# Mutating a nanobody against a plasmid stabilization protein

The target is a plasmid stabilization protein from Rhodospirillales.

Target sequence: MLQIVYARDARKALRKIPKKTRDSILQKIDLIAQNPLRTDLDIKPLKGVSAHRLRVGQYRVIYTEDGIILDVLKVGPRGDVYDKL

Starting nanobody, numbered sequentially along the chain: QVQLVESGGGLVQPGGSLRLSCVASGFTFSTESDDNMGWFRQAPGKEREGLSIIQLRSGGSTSYSDSVKGRFTISRDNAKNTVYLQMNSLKPEDTAVYYCVAWRRVGITLETYWGQGTQVTVSS

The predicted pose of the binder on its target:
């Protein structure tokens, strides 16, 4: 089970998201931390970087993992989340 | 160069307490940083187990694994560049080498640094 950390941008974005949607996003991040190889979530590797994208409705979660830490880099709507990657 | 030095390990009876310290050098704890500190342990023949993480920023949170929640408390003292692990109600299964860990944000990556570890032995 990975331990989860949130980068500042991800924390700021999550605070602005309505609670119901934020809770759904957080639940799915917890599921990835339990099993990062799971296949039942909408996850794709990002081209050109060592990161992954989880899709939750209109939101995207950009994260990396290394077998110890699941590092949540960005959360945001489609389009905005890829800035500064 | 980042270095982490743990201290406070030793031999303790079941039900006892210990306080571990980890002094960091090579960077300064900051209430504005996106850095994290934490504690892991490894018992002989077992994988490393994450115990607790503390976010160093102002308003940062703490987290604990289920195995230690309610018994262990992570804290920090920025003036001393030190993170602590208060371990109460110790059990024989807490016997392990305890490691301090730092996660520093460098661009889009998270650089991980490990201390050398301090032995904790819980035995009658």
């Amino acid at each position: 089970m990975l331990q989860i950390v949130y980068a500042r941008d991800a924390r700021k974005a999550l605070r602005k998201i309505p609670k119901k949607t934020r809770d759904s996003i957080l639940q799915k991040i917890d599921l990835i931390a339990q099993n990062p190889l799971r296949t039942d979530l909408d996850i794709k590797p990002l081209k050109g970087v060592s990161a992954h994208r989880l899709r939750v409705g209109q939101y995207r979660v950009i994260y990396t993992e290394d077998g110890i830490i699941l590092d949540v880099l960005k959360v945001g709507p489609r389009g905005d989340v890829y800035d500064k990657l | 160069q980042v270095q982490l030095v743990e201290s406070g390990g030793g031999l303790v009876q079941p039900g006892g307490s210990l306080r571990l310290s980890c002094v960091a050098s090579g960077f300064t704890f900051s209430t504005e940083s996106d850095d994290n500190m934490g504690w892991f342990r490894q018992a002989p023949g077992k994988e490393r187990e994450g115990l607790s993480i503390i976010q160093l920023r102002s308003g940062g949170s703490t987290s604990y694994s289920d195995s230690v929640k309610g018994r262990f408390t992570i804290s920090r003292d920025n003036a001393k560049n030190t993170v602590y692990l208060q371990m109460n109600s110790l059990k024989p299964e807490d016997t392990a080498v305890y490691y301090c860990v730092a996660w520093r944000r460098v661009g889009i990556t998270l650089e991980t640094y490990w201390g050398q570890g301090t032995q904790v032995t819980v035995s009658s």

All structures and binding changes here are computed predictions, not laboratory measurements.

## Round 1

Would D34R/R57K hurt the starting binder's grip on the target?

Result: Yes, it is predicted to weaken binding. In the starting design, D34 in CDR1 forms a salt bridge with target R11, rests against target R8 and hydrogen bonds to its backbone. Binder R57, in CDR2, lies near the like charges of target R11 and R15.

The variant cannot be placed reliably on the target. An arginine at 34 is plausibly repelled by this basic patch, while lysine at 57 keeps the existing charge, but their effects are not separated. The start remains the template, the best design so far and the one mutated next.

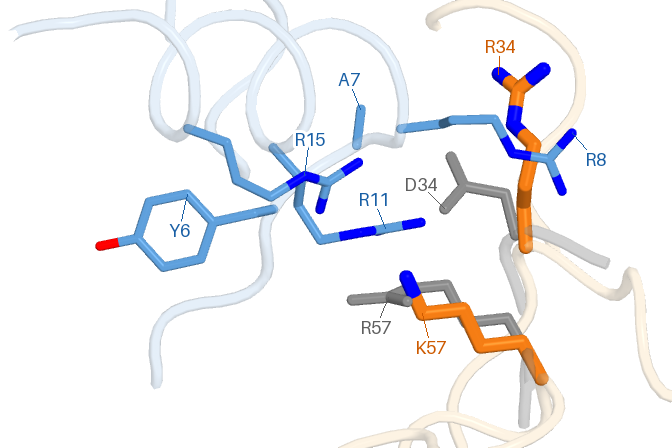
D34R/R57K laid onto the template's pose, with old side chains in gray, new ones in orange and target Y6, A7, R8, R11 and R15 in blue. Throughout, dashed lines are the polar contacts of just the one model drawn; the text follows the consensus of the predictions, so the two can differ.

## Round 2

Is binding to the target preserved, improved or reduced following I108P?

Result: Reduced, by prediction. Binder I108, in CDR3, only grazes target L73 and K84, yet the proline variant has no dependable binding pose. With so little direct contact to lose, the cost may come from proline restricting the loop's backbone. The template keeps I108.

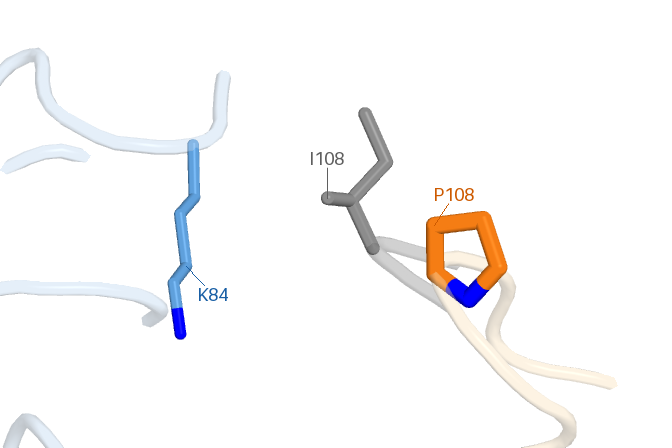
I108P overlaid on the template's pose beside target K84.

## Round 3

Is N36S/W103F an improvement over the template for binding the target?

Result: Yes, a predicted improvement. Binder position 36, in CDR1, brushes target V5 both before and after, and position 103, in CDR3, stays against target I69. These unchanged contacts do not explain the gain. Smaller side chains may fit the target's strands more easily, but neither mutation can be credited alone. Both enter the template.

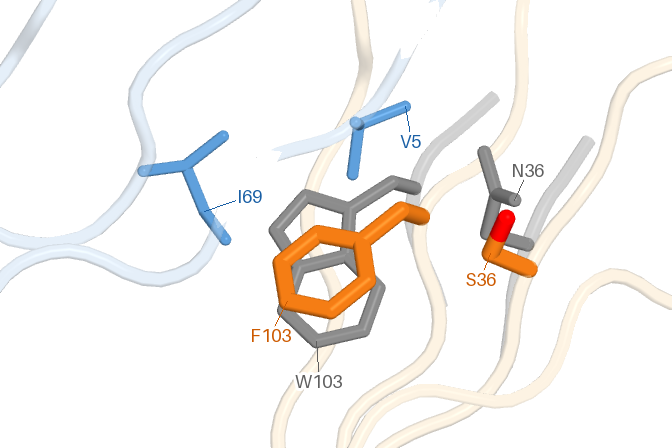
N36S/W103F with target V5 and I69.

## Round 4

If we swap in D34R/L110V, does the binder hold onto the target any differently?

Result: Yes, its predicted hold is far weaker. In the template, D34 engages target R8 and R11, and L110 in CDR3 lies against target V5 and D71. The variant's pose is too uncertain to supply new contacts.

Both variants carrying D34R have fared poorly, consistent with charge repulsion. The shorter valine may also give up packing, though its share is unknown. Neither mutation is kept.

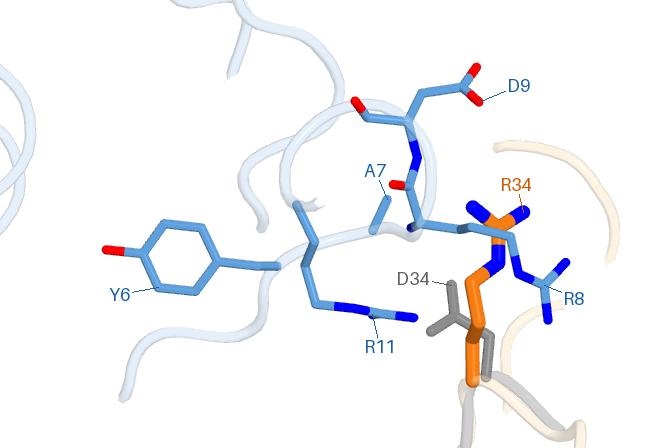
D34R superimposed on the template's pose near target Y6, A7, R8, D9 and R11.

## Round 5

What is the predicted binding consequence of L110I?

Result: Decline. Isoleucine still meets target V5 but no longer packs against target D71. Elsewhere, hydrogen bonds disappear between binder D34 and the backbone of target R8, and between the backbone of binder G50 and target Q3.

Leucine and isoleucine are the same size, so shape is the likely issue: branching next to the backbone may shift how the binder sits. L110 stays.

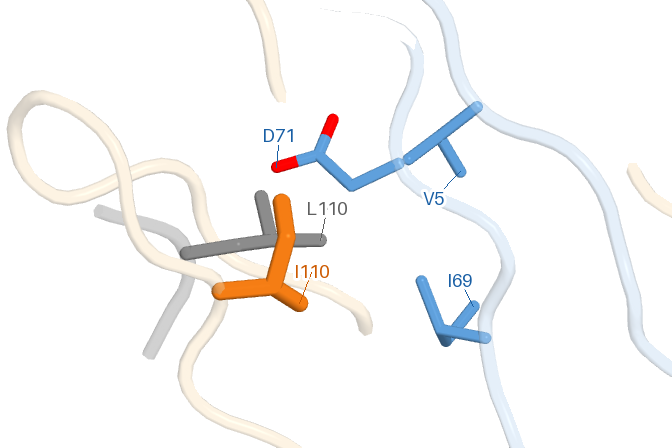
L110I with target V5, I69 and D71.

## Round 6

Would F103L hurt the binder's grip on the target?

Result: No, it is predicted to improve it. Leucine sits against target I69 just as phenylalanine does, so this contact needs no aromatic ring. A smaller, more flexible hydrophobic side chain probably settles better against the branched isoleucine. The template now carries S36 and L103.

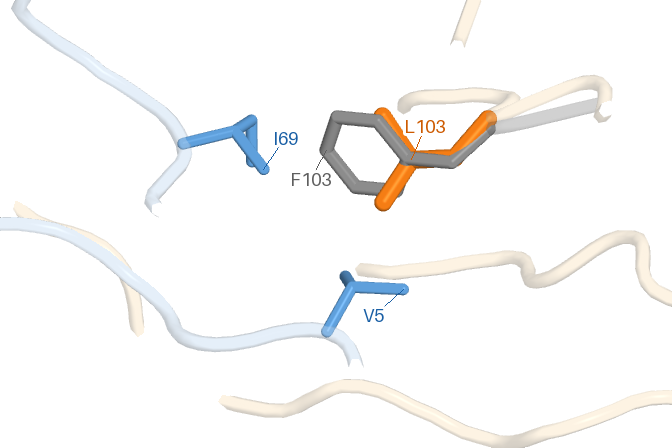
F103L beside target V5 and I69.

## Round 7

Is binding preserved, improved or reduced following L103Y?

Result: Reduced, according to the prediction. Tyrosine keeps the contact with target I69, so the loss is not a matter of a missing partner. It restores a bulky ring and adds a hydroxyl that can be costly to bury. Together with round 6, this suggests that the site prefers an aliphatic side chain. The template retains L103.

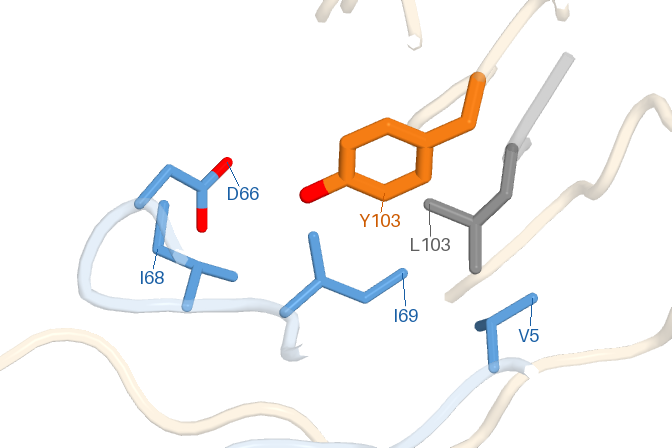
L103Y among target V5, D66, I68 and I69.

## Round 8

Is S33D/R57Q an improvement over the template for binding the target?

Result: No, predicted binding is on par. Binder S33, in CDR1, hardly reaches target R8, whereas D33 hydrogen bonds to it through the binder's backbone. Glutamine at 57 removes a positive charge near target R11 and R15 and hydrogen bonds to R11. Binder Q55 also gains a hydrogen bond to the backbone of target Y6.

These changes look favorable but bring no net gain, perhaps because exposed polar groups bond about as well to water. The template is unchanged.

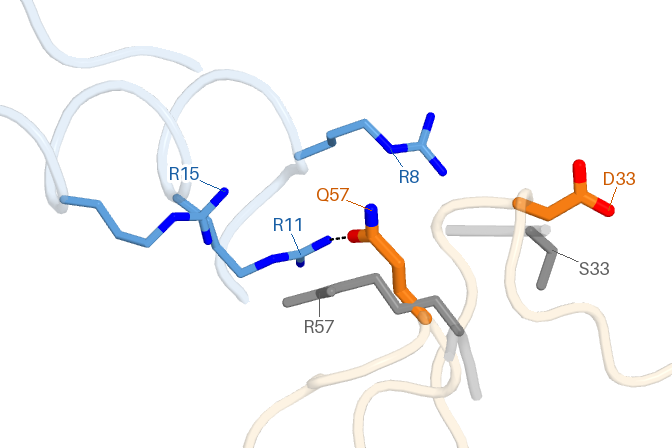
S33D/R57Q with target R8, R11 and R15.

## Round 9

If we swap in L110F, does the binder hold onto the target any differently?

Result: Yes, it is expected to hold far less well. Phenylalanine keeps leucine's contacts with target V5 and D71 and also reaches I69, while binder Q55 gains hydrogen bonds to target R11 and the Y6 backbone.

However, binder D34 loses its salt bridge with target R11 and its packing against R8. Framework residue F40 of the binder leaves target Q3, and binder R57 approaches the like charge of target R8. The larger ring seems to gain local packing by displacing more valuable interactions. L110 is retained.

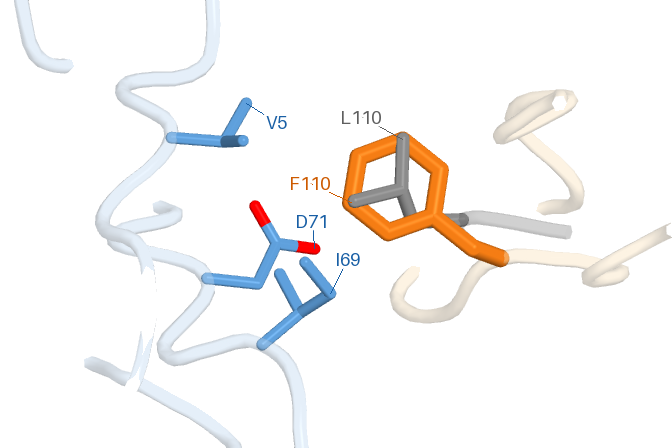
L110F beside target V5, I69 and D71.

## Round 10

What verdict describes the predicted binding consequence of R57K/L103F?

Result: Decline, and a large one. Lysine at 57 still lies against target R11, positive charge beside positive charge. Phenylalanine at 103 still meets target I69, and binder Q55 gains packing against target R11.

The contacts do little to explain so large a drop. L103F undoes the gain of round 6 and probably accounts for part of it, with R57K possibly adding more. Neither is carried forward.

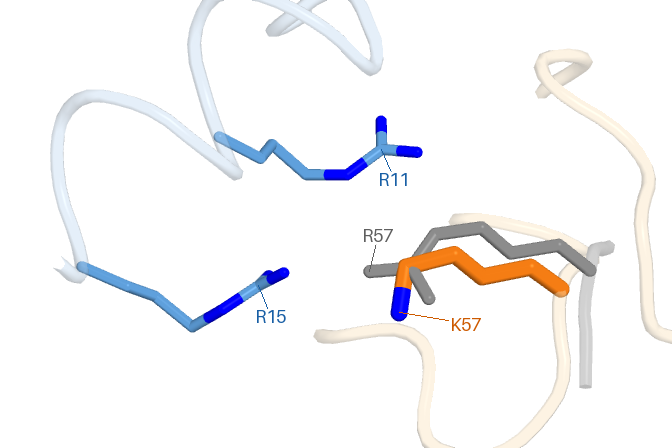
R57K near target R11 and R15.

## Round 11

Would D34S hurt the binder's grip on the target?

Result: Yes, it is predicted to weaken binding greatly. Serine hydrogen bonds to target R8, but it lacks aspartate's packing against that residue and its salt bridge with target R11. This mutation isolates position 34 and suggests that a small polar group cannot replace a negative charge beside these arginines. D34 stays.

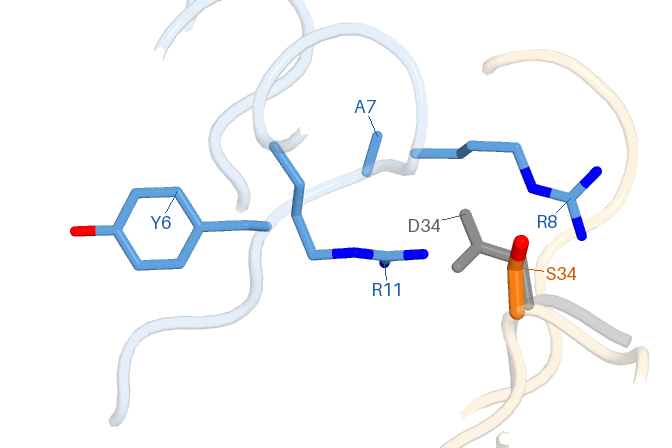
D34S with target Y6, A7, R8 and R11.

## Round 12

Is binding preserved, improved or reduced following T109P?

Result: Improved, by prediction. Binder T109, in CDR3, has no consistent partner on the target, and proline only skims target T64. More happens elsewhere: binder I108 now packs against target L73, and the backbone of binder S33 hydrogen bonds to target R8, although binder L110 leaves target V5.

Proline may hold the loop in a shape that presents its neighbors well. Comparison with round 2 shows how much the exact position matters. P109 joins the template.

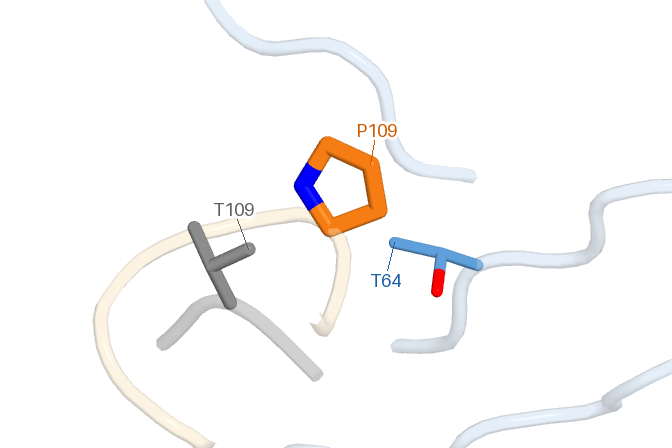
T109P beside target T64.

## Round 13

Is R105S an improvement over the template for binding the target?

Result: No, it is a large predicted step backward. Binder R105, in CDR3, lies against target A7 and forms a salt bridge with target D71. Serine has neither the reach nor the charge to do the same, which probably explains why no reliable complex emerges. The template keeps R105.

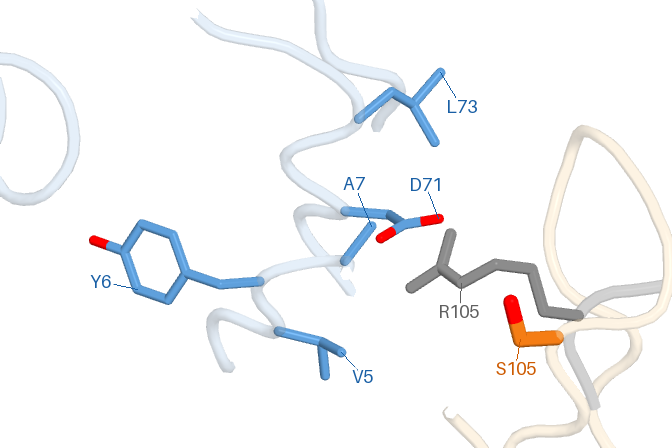
R105S laid onto the template's pose near target V5, Y6, A7, D71 and L73.

## Round 14

If we swap in L103P, does the binder hold onto the target any differently?

Result: Yes, its modelled hold loosens. Proline still contacts target I69, but the backbone of binder S33 loses its hydrogen bond to target R8. Smaller is therefore not always better at 103. Proline may fill the space less well than leucine or distort the base of CDR3. L103 remains.

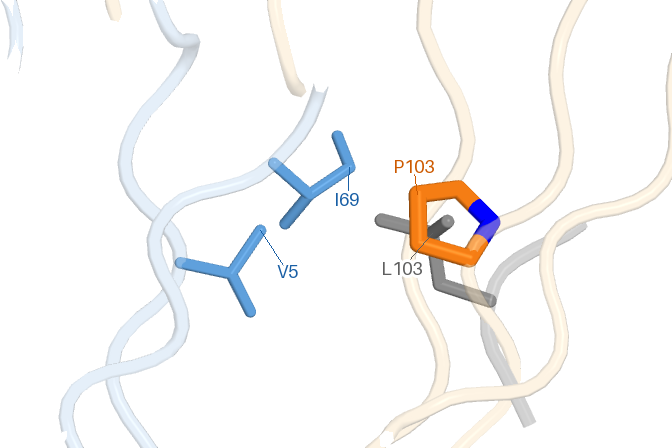
L103P with target V5 and I69.

## Round 15

What does D34Y mean for predicted binding?

Result: Decline. In the current template, D34 rests against target A7 and R8 and hydrogen bonds to the R8 backbone, though the earlier salt bridge is no longer seen. Tyrosine keeps only the packing against R8, and the backbones of binder E32 and S33 lose their hydrogen bonds to that arginine. A large neutral ring apparently unsettles this stretch of CDR1. The mutation is dropped.

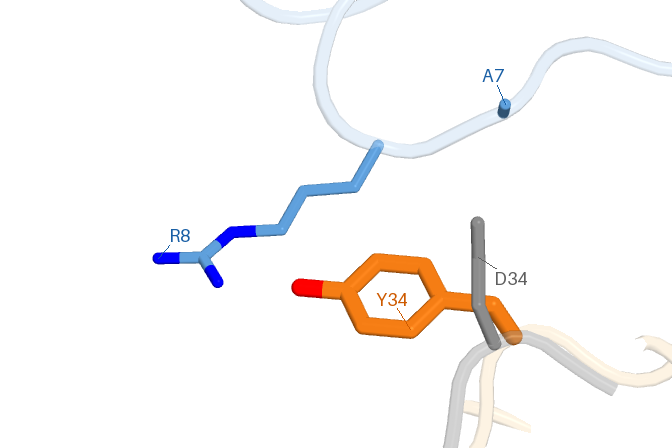
D34Y beside target A7 and R8.

## Round 16

Would E32K hurt the binder's grip on the target?

Result: No, binding is expected to hold steady. Binder E32, in CDR1, hydrogen bonds to target R8 through its backbone, while lysine makes only glancing contact. Neither that bond nor the negative charge appears essential, in contrast to the sensitivity at nearby position 34. With no gain, the template keeps E32.

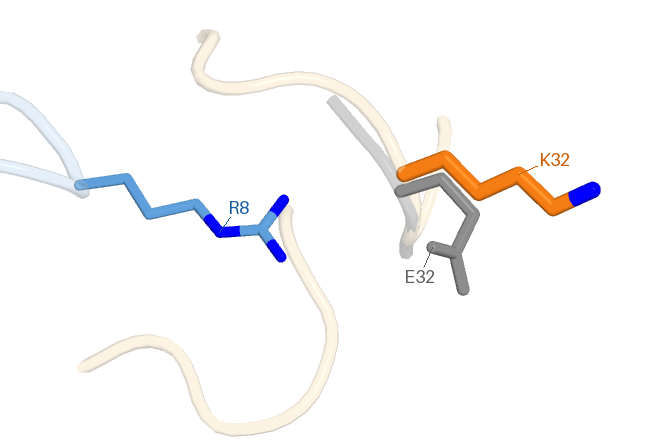
E32K next to target R8.

## Round 17

Is binding preserved, improved or reduced following R105F?

Result: Greatly reduced, by prediction. Phenylalanine offers bulk that might cover target A7, but it cannot replace arginine's salt bridge with target D71, and the variant has no trustworthy pose. Since both small and large neutral residues fare badly here, the charge pair is probably what matters. R105 stays.

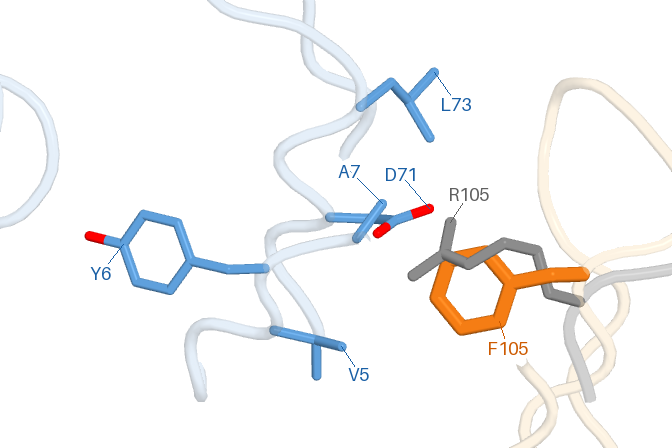
R105F overlaid on the template's pose with target V5, Y6, A7, D71 and L73.

## Round 18

Is R57Q/R105V an improvement over the template for binding the target?

Result: No, predicted binding takes a large step backward. Binder R57 now only brushes target R8, whereas R105 engages target A7 and D71. The variant's placement is uncertain. R105V is the likelier cause, given rounds 13 and 17 and the tolerance of R57Q alongside S33D in round 8, but it is not tested alone. Neither mutation is kept.

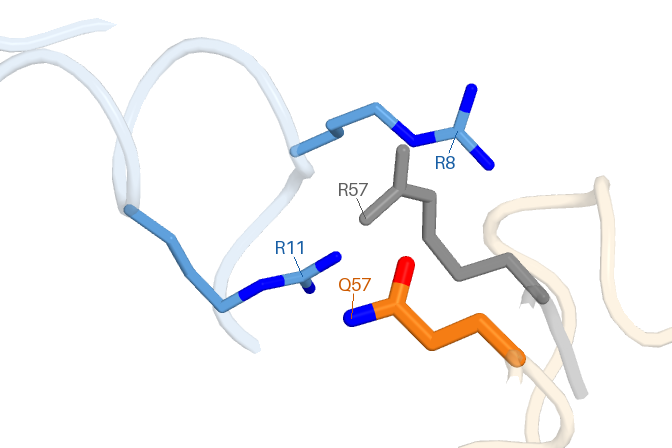
R57Q superimposed on the template's pose near target R8 and R11.

## What this target wants from a binder

The best design is the template from round 12, which differs from the start by N36S/W103L/T109P. Its predicted binding is far better, and its interface is modelled with confidence.

Final sequence: QVQLVESGGGLVQPGGSLRLSCVASGFTFSTESDDSMGWFRQAPGKEREGLSIIQLRSGGSTSYSDSVKGRFTISRDNAKNTVYLQMNSLKPEDTAVYYCVALRRVGIPLETYWGQGTQVTVSS

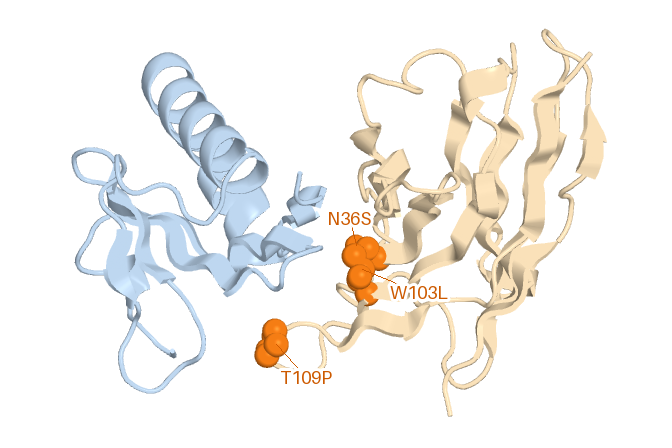
The whole final complex, with the target in pale blue, the binder in pale orange and the N36S/W103L/T109P side chains as orange spheres.

The predictions favor charged anchors on the binder: a small acidic D34 beside the target's basic helix at R8, and a long, positive R105 paired with target D71. Hydrogen bonds support them, running from the CDR1 backbone to target R8 and from binder Q55 to target Y6 and R11.

Along the target's strands, the predictions favor medium-sized aliphatic side chains: binder L103 against target I69, L110 against target D71 and I108 against target L73, with P109 probably shaping the loop. Binder framework residues F40 and W114 cover target I68. S36 is carried along, though its own contribution is unresolved.

The changes to avoid are removing the charge at binder position 34 or 105, placing aromatic rings at 103 or 110, branching next to the backbone at 110, and introducing proline at 103 or 108. E32K and the S33D/R57Q pair are tolerated but bring no predicted benefit.